Scientist: The target is a DUF370 domain-containing protein from Chloroflexota. Its site combines a hydrophobic patch of strands with nearby loops and helices, and our minibinder has 66 residues.

Target: MATEFLHVGFSGYVDANSIVAILSPDSAPVRRMIREAEGQNRVVNMTYGRKTKAVIVHSTNHITLVALQPETIVNRWRSQRAEGLASE

Starting binder: DEMERYYRIFAEVIKASGSPKAERLFRSLVKEAKDAEDLKSIVKALILTVFESDDAYEKAKKALDQ

Computed backbone of the complex, before any changes:
């Protein structure tokens, strides 16, 4: 499988194949998860100064904070997986 | 009441996850949800993560909202 990069706003890219989940930061359990990851240096911040709108959880147990809505990220993720498979 | 309905939707959708790591994550988040709003947000995120088409997503979201 070829490595696929997903654009998550500005100059931010993540490995699409490492994505486990895409979450909203609006629930208390997710906010707690973010705080714990920050305390363990497992957070990559790709908001570039804007408000965090989505949280990407990776198979490596780190998380990425992004300034795009969860639905936007998921739509890109789905489209990129479909295109990658079809090109092969 | 709402909590029970959201737990039922969660139980159905988690079966389609196909990823043990995703399943562990979402079960952990659901366990820590304090109210129906937290639970709904988590179930919505699961639906977004699992379903690959807008039709399946919209049907699951409609079931979530009644």
């Amino acid at each position: 499988m070829a490595t696929e990069f997903l654009h998550v706003g500005f100059s931010g890219y993540v490995d699409a194949n490492s994505i486990v989940a895409i979450l909203s930061p609006d629930s208390a359990p997710v906010r707690r998860m973010i705080r714990e990851a920050e305390g363990q240096n497992r957070v990559v911040n790709m908001t570039y100064g804007r408000k965090t709108k989505a949280v990407i959880v990776h198979s490596t147990n780190h998380i990425t904070l992004v300034a795009l809505q969860p639905e936007t990220i998921v739509n890109r993720w789905r489209s990129q997986r479909a295109e990658g498979l079809a090109s092969e | 009441d709402e909590m029970e309905r959201y737990y039922r939707i969660f139980a159905e959708v988690i079966k389609a996850s196909g990823s043990p790591k995703a399943e562990r994550l979402f079960r952990s988040l659901v366990k820590e949800a304090k109210d129906a709003e937290d639970l709904k947000s988590i179930v919505k995120a699961l639906i977004l993560t699992v379903f690959e088409s807008d039709d399946a997503y919209e049907k699951a979201k409609k079931a979530l909202d009644q």

Colleague: Every structure and outcome here is predicted, and none is measured. Binder helices 2 and 3 cover the patch around target L23 and P29, and helix 3 also reaches target V74 and R78. Each variant mutates the best binder so far, the parent sequence, and is compared with it.

Scientist: What about E32→G, D38→Y, I47→T and E52→D? E32 pairs with target R32, D38 hydrogen-bonds to the target A28 backbone, and the others graze target R78.

Colleague: Predicted affinity falls sharply, with no reliable binding pose. Glycine cannot keep the salt bridge and tyrosine may crowd the target backbone, but the effects are inseparable.

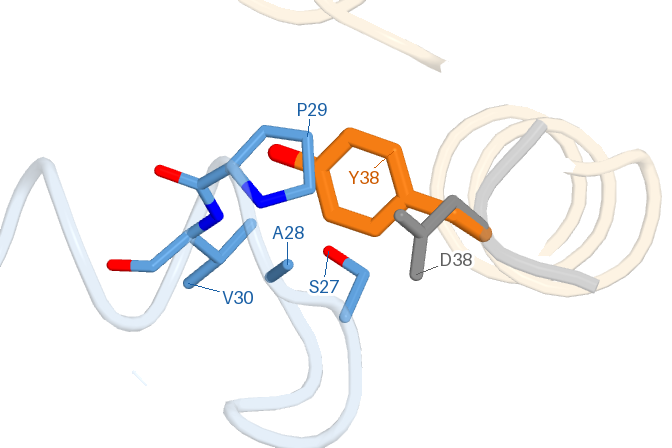
D38→Y overlaid on the parent's pose near target A28 and P29, with the old side chain gray, the new orange and target residues blue. Here and below, any dashes link polar atoms that lie close in one sampled model; the text follows the consensus of the predictions, so the two can differ.

Scientist: And L25→Y with L29→F, in helix 2? L25 rests on target V57, and L29 on target L23, P29 and V30.

Colleague: There is a large fall in predicted affinity, and the binder's placement becomes uncertain. Aromatic rings may be too bulky where these leucines fit.

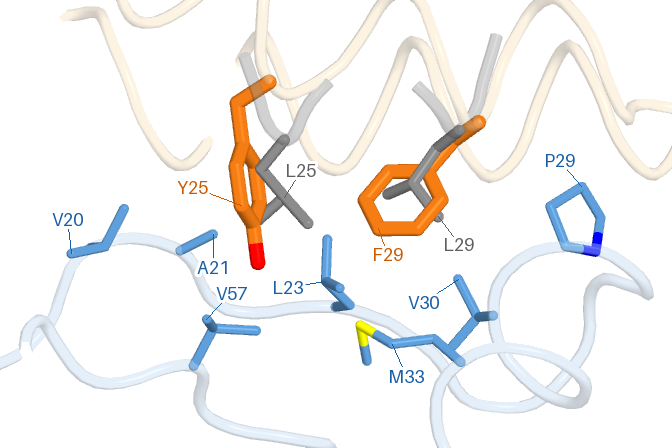
L25→Y and L29→F near target L23, P29 and V57.

Scientist: Take K21→H, E32→D, L48→M and E52→Q. On the target, K21 contacts V20 and S59, E32 pairs with R32, L48 meets E71, V74 and R78, and E52 skims R78 and R81.

Colleague: Predicted affinity holds about level, so the parent sequence stays. H21 hydrogen-bonds to target N61, D32 keeps the salt bridge, and M48 adds target P70 but loses its backbone bond to R78. Small gains and losses may cancel.

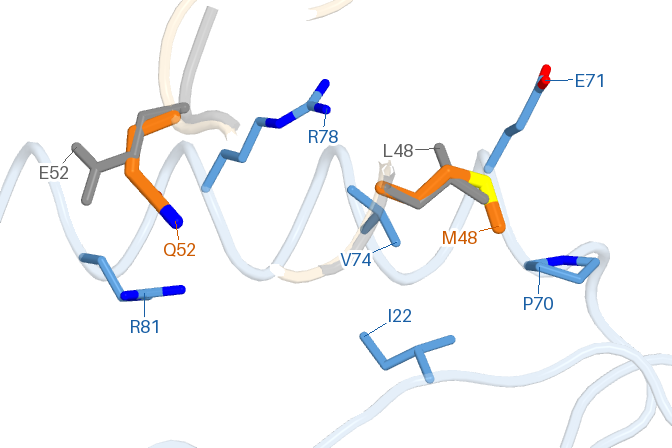
L48→M and E52→Q near target P70, V74 and R78.

Scientist: What of K21→L and E52→M? The lysine bonds to the target S59 backbone, while the loop glutamate hardly reaches the target.

Colleague: Little changes in predicted affinity. L21 still lies against target V20 and S59 without that bond, and M52 reaches target V74 and W77. New hydrophobic contact perhaps offsets the loss.

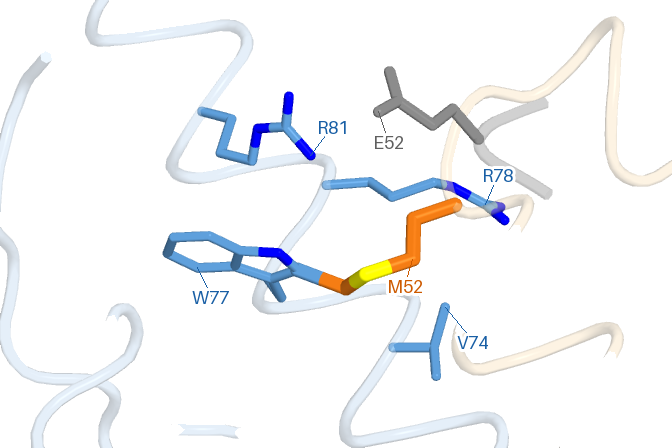
E52→M near target V74 and W77.

Scientist: Consider A22→V, L29→A, F51→L and Y57→W. L29 covers target L23, P29 and V30, F51's backbone bonds to target R78, and the others make marginal contact.

Colleague: Predicted affinity falls steeply, and no dependable complex emerges. Alanine at 29 plausibly leaves a hydrophobic gap, although the other mutations could contribute.

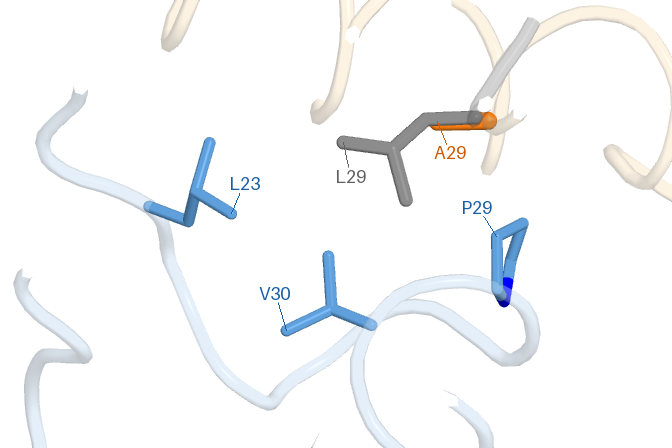
L29→A near target L23, P29 and V30.

Scientist: How about L25→M, E32→A, I47→L and L48→M? On the target, L25 touches V57, E32 pairs with R32, I47 grazes R78, and L48's backbone bonds to R78.

Colleague: That brings a large fall in predicted affinity. Both methionines keep their packing partners, but the links to target R32 and R78 vanish, as does binder I42's contact with target P29. Losing polar anchors on both sides may loosen the interface.

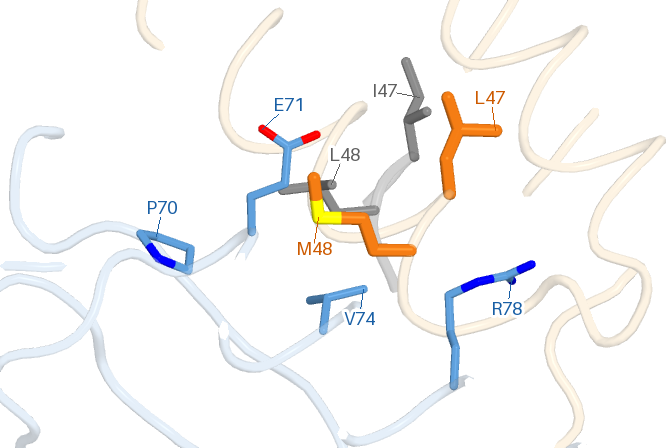
I47→L and L48→M near target E71, V74 and R78.

Scientist: And F26→V, L29→R, E32→Y and D38→V? F26 lies on target A21 and L23, and the other three surround target P29.

Colleague: Predicted affinity falls far, leaving no trustworthy pose. Arginine would put a charge on a hydrophobic patch while the rest remove bulk or polar bonds, so several causes are plausible.

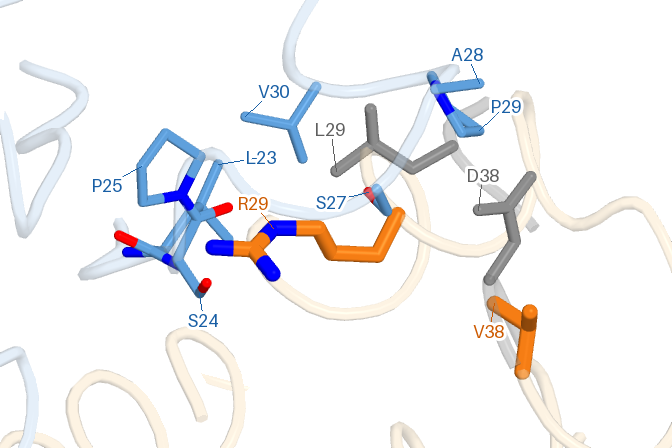
L29→R and D38→V overlaid on the parent's pose near target L23, A28 and P29.

Scientist: What about D38→N and L48→V, in helix 3? D38 bonds to the target A28 backbone, and L48 contacts target E71, V74 and R78.

Colleague: It falls in predicted affinity. N38 only brushes the target, and V48 meets target V74 and W77 without the R78 bond. Aspartate may suit the start of a target helix, where backbone NH groups are exposed, but either mutation could be responsible.

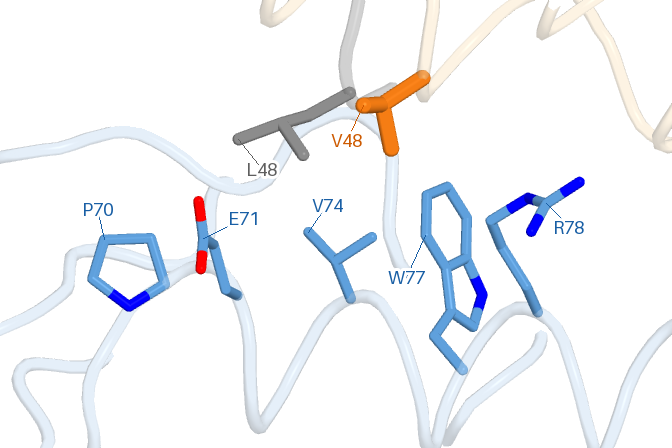
L48→V near target E71, V74 and W77.

Scientist: Try A22→Q and F51→Q. A22 skims target V20, and F51 bonds to target R78 through its backbone.

Colleague: Predicted affinity is essentially unchanged. The glutamines hydrogen-bond to the target V20 backbone and R78, while binder K21 loses its V20 contact. Exposed hydrogen bonds may gain little over bonds to water.

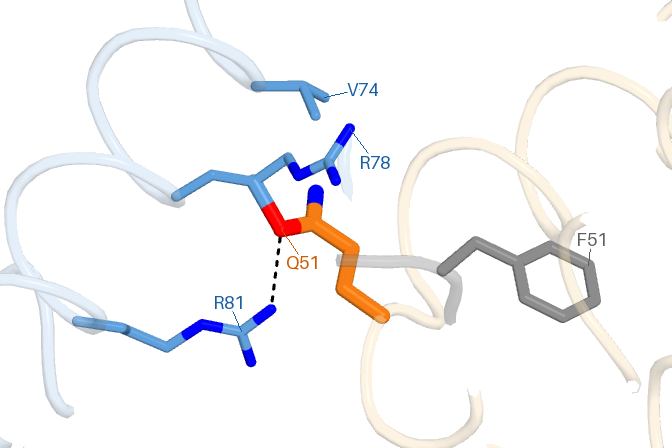
F51→Q near target V74, R78 and R81.

Scientist: What happens with A45→S, T49→S, F51→D and E52→M? On the target, A45 touches L23, T49 touches A21 and W77 and bonds to the I22 backbone, F51 bonds to R78, and E52 grazes R78 and R81.

Colleague: Predicted affinity rises, and this becomes the parent sequence. S45 adds a hydrogen bond to the target S24 backbone, S49 keeps the I22 bond, D51 forms a salt bridge with target R81, and M52 has no stable contact. Target R78 trades binder D54 for the backbones of binder I47 and V50. Small hydroxyl groups probably suit the exposed target backbone, and an acid its arginines, but no single mutation earns the credit.

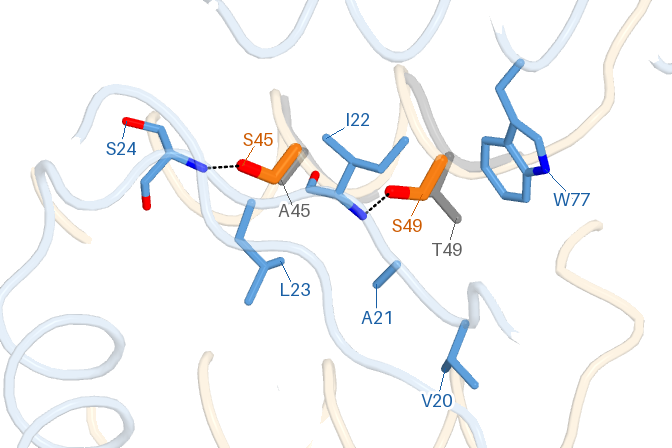
A45→S and T49→S near target I22, L23 and S24.

Scientist: From there, E32→Q and S45→W? E32 pairs with target R32, and S45 contacts target L23 and S24.

Colleague: Predicted affinity falls. Q32 keeps a hydrogen bond in place of the salt bridge, and W45 reaches target P70 and E71 but gives up the S24 bond. The added bulk apparently fails to repay the weaker polar contacts.

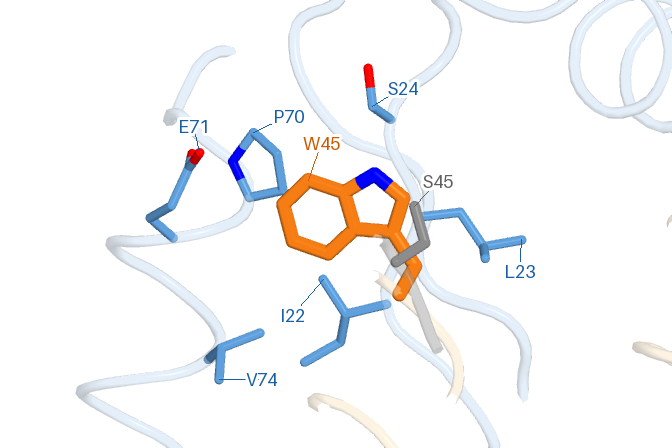
S45→W near target L23, S24, P70 and E71.

Scientist: And E2→K with Y7→K? Both sit in helix 1, without lasting target contact.

Colleague: No real shift appears in predicted affinity. Neither lysine engages the target, which probably explains it.

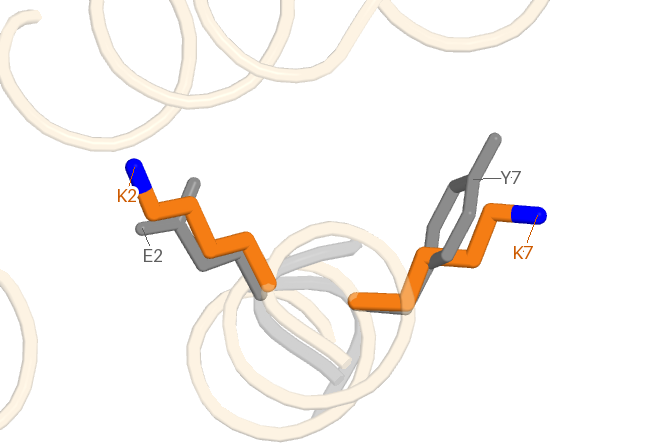
E2→K and Y7→K, with no target residue close enough to draw.

Scientist: What about R5→E, I14→L, A22→L and K61→L? Only A22 reaches the target, lightly, at V20.

Colleague: Predicted affinity stays about the same, so none is kept. L22 still only brushes V20, and the others remain off the interface, where substitutions seem tolerated.

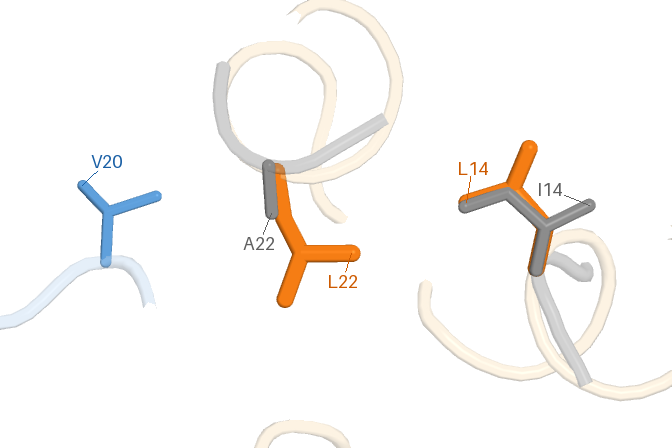
A22→L and I14→L, with target V20.

Scientist: Take A22→L, L25→Y, L48→F and Y57→H. On the target, L25 touches V57, L48 covers P70, E71 and V74, and A22 and Y57 graze V20 and R78 respectively.

Colleague: The fall in predicted affinity is large. Y25 adds target L23, F48 keeps its packing but loses the backbone bond to target R78, and binder K21 leaves target V20 and S59. Tyrosine at 25 may displace helix 2, which would fit its earlier appearance, though it is never tested alone.

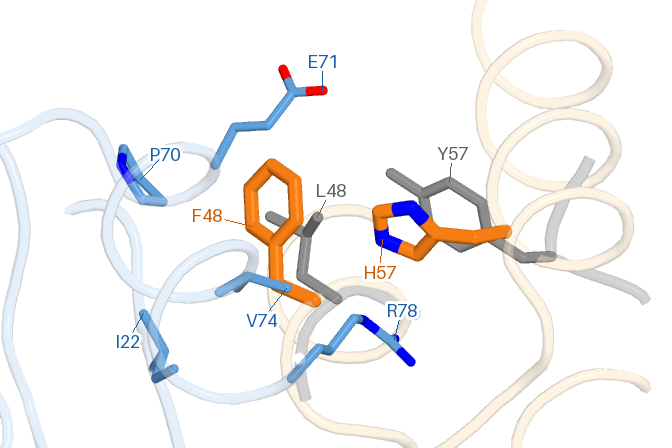
L48→F and Y57→H near target P70, V74 and R78.

Scientist: And L25→M, L29→E, D38→L and S41→A? The leucines cover the target's hydrophobic patch, D38 bonds to target A28, and S41 skims the target loop around D26.

Colleague: Predicted affinity falls heavily, with no convincing pose. Burying glutamate and removing the aspartate's hydrogen bond are both likely costs.

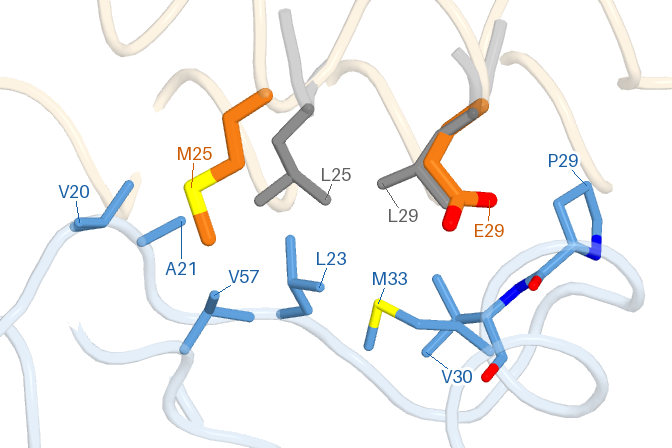
L25→M and L29→E overlaid on the parent's pose near target L23, V30 and V57.

Scientist: How about A22→L and L48→Y? A22 grazes target V20, and L48 covers target P70, E71 and V74.

Colleague: Predicted affinity rises, making this the new parent sequence. L22 remains marginal, and Y48 covers the same three residues. Target R78 leaves the backbones of binder 47, 48 and 50 for M52's backbone and a salt bridge with D54. Tyrosine's ring and polar tip may suit this partly polar surface, though L22 could contribute.

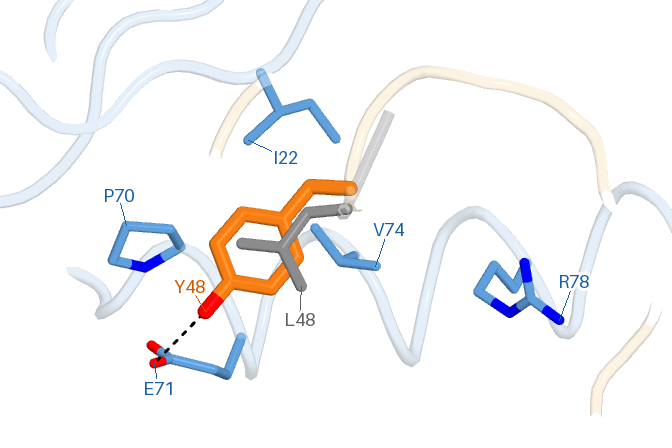
L48→Y near target P70, E71 and V74.

Scientist: Consider A33→M, D38→Y, S49→Y and Y57→F. On the target, A33 skims P29, D38 and S49 bond to the A28 and I22 backbones, and Y57 leans on R78.

Colleague: A steep fall in predicted affinity follows, and the pose is unresolved. Tyrosines probably cannot fit where short side chains approach the target backbone.

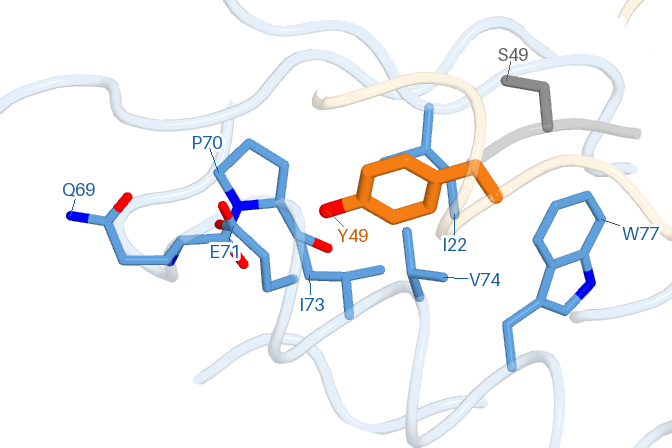
S49→Y overlaid on the parent's pose near target I22, V74 and W77.

Scientist: What of E32→M, A33→R, D38→N and S53→N? E32 and D38 bond to target R32 and A28, while A33 and S53 brush target P29 and R78.

Colleague: Predicted affinity falls greatly, without a reliable pose. Removing two acids and adding arginine near target R32 may turn attraction into repulsion.

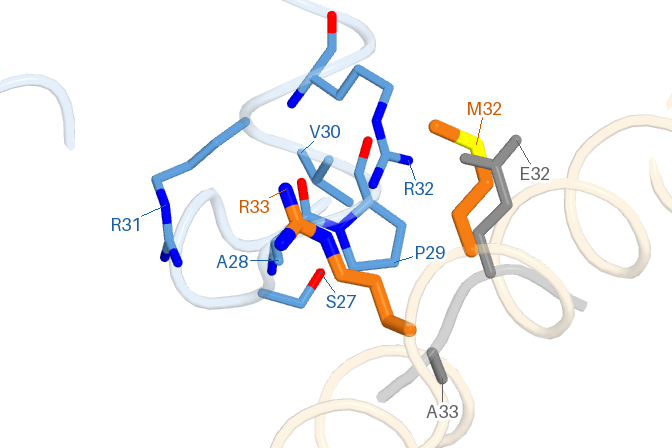
E32→M and A33→R overlaid on the parent's pose near target P29, R31 and R32.

Scientist: And K21→L with Y48→L? K21 touches target V20 and bonds to the S59 backbone, and Y48 covers target P70, E71 and V74.

Colleague: Here predicted affinity falls. L21 touches V20 and S59 without the bond. L48 keeps the packing and regains its backbone bond to target R78, which loses binder M52 and D54. Since K21→L appears in an earlier neutral variant, losing tyrosine is the likelier cause, though unproven.

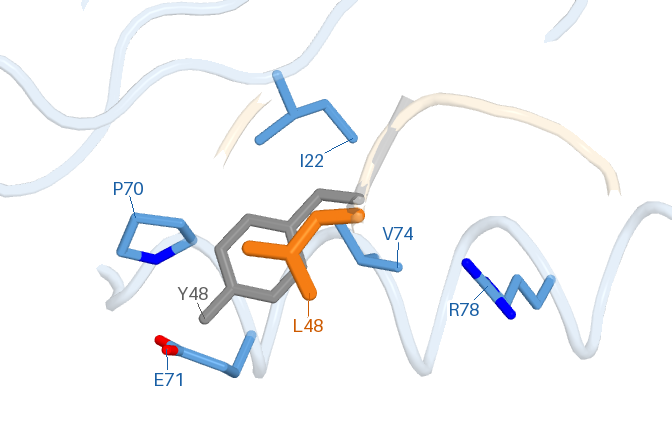
Y48→L near target P70, E71, V74 and R78.

Scientist: Which design is best overall?

Colleague: The one carrying A22→L, A45→S, L48→Y, T49→S, F51→D and E52→M. Its predicted affinity is far above the start's, and its interface is confidently modelled.

Final binder: DEMERYYRIFAEVIKASGSPKLERLFRSLVKEAKDAEDLKSIVKSLIYSVDMSDDAYEKAKKALDQ

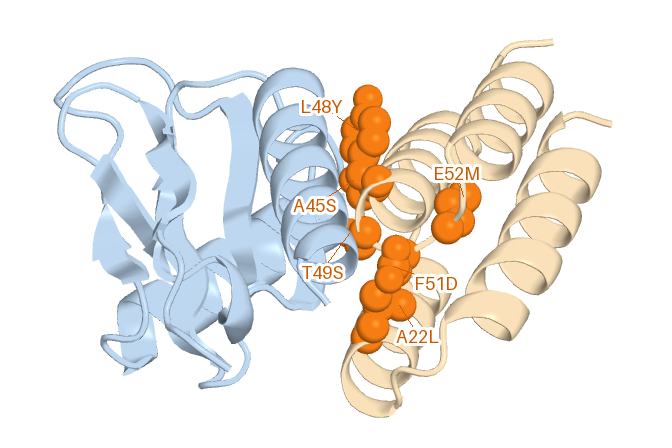
The final complex, with the target pale blue, the binder pale orange and side chains that differ from the start as orange spheres.

Scientist: So what does this target want from a binder?

Colleague: The predictions favor a closely fitted hydrophobic center, with binder L25, F26, L29 and I42 over target A21, L23, P29, V30 and V57. Around it they favor acids: E32 for target R32, D38 for the target A28 backbone, and D51 and D54 near target R81 and R78. Serines at binder 45 and 49 suit the target backbone, and tyrosine at 48 suits target P70, E71 and V74.

Mutations always come in groups here, so these preferences are inferences. Still, the predictions argue against resizing or charging binder 29, placing tyrosine at 25, crowding 38, 45 or 49, and removing the acids at 32 and 38.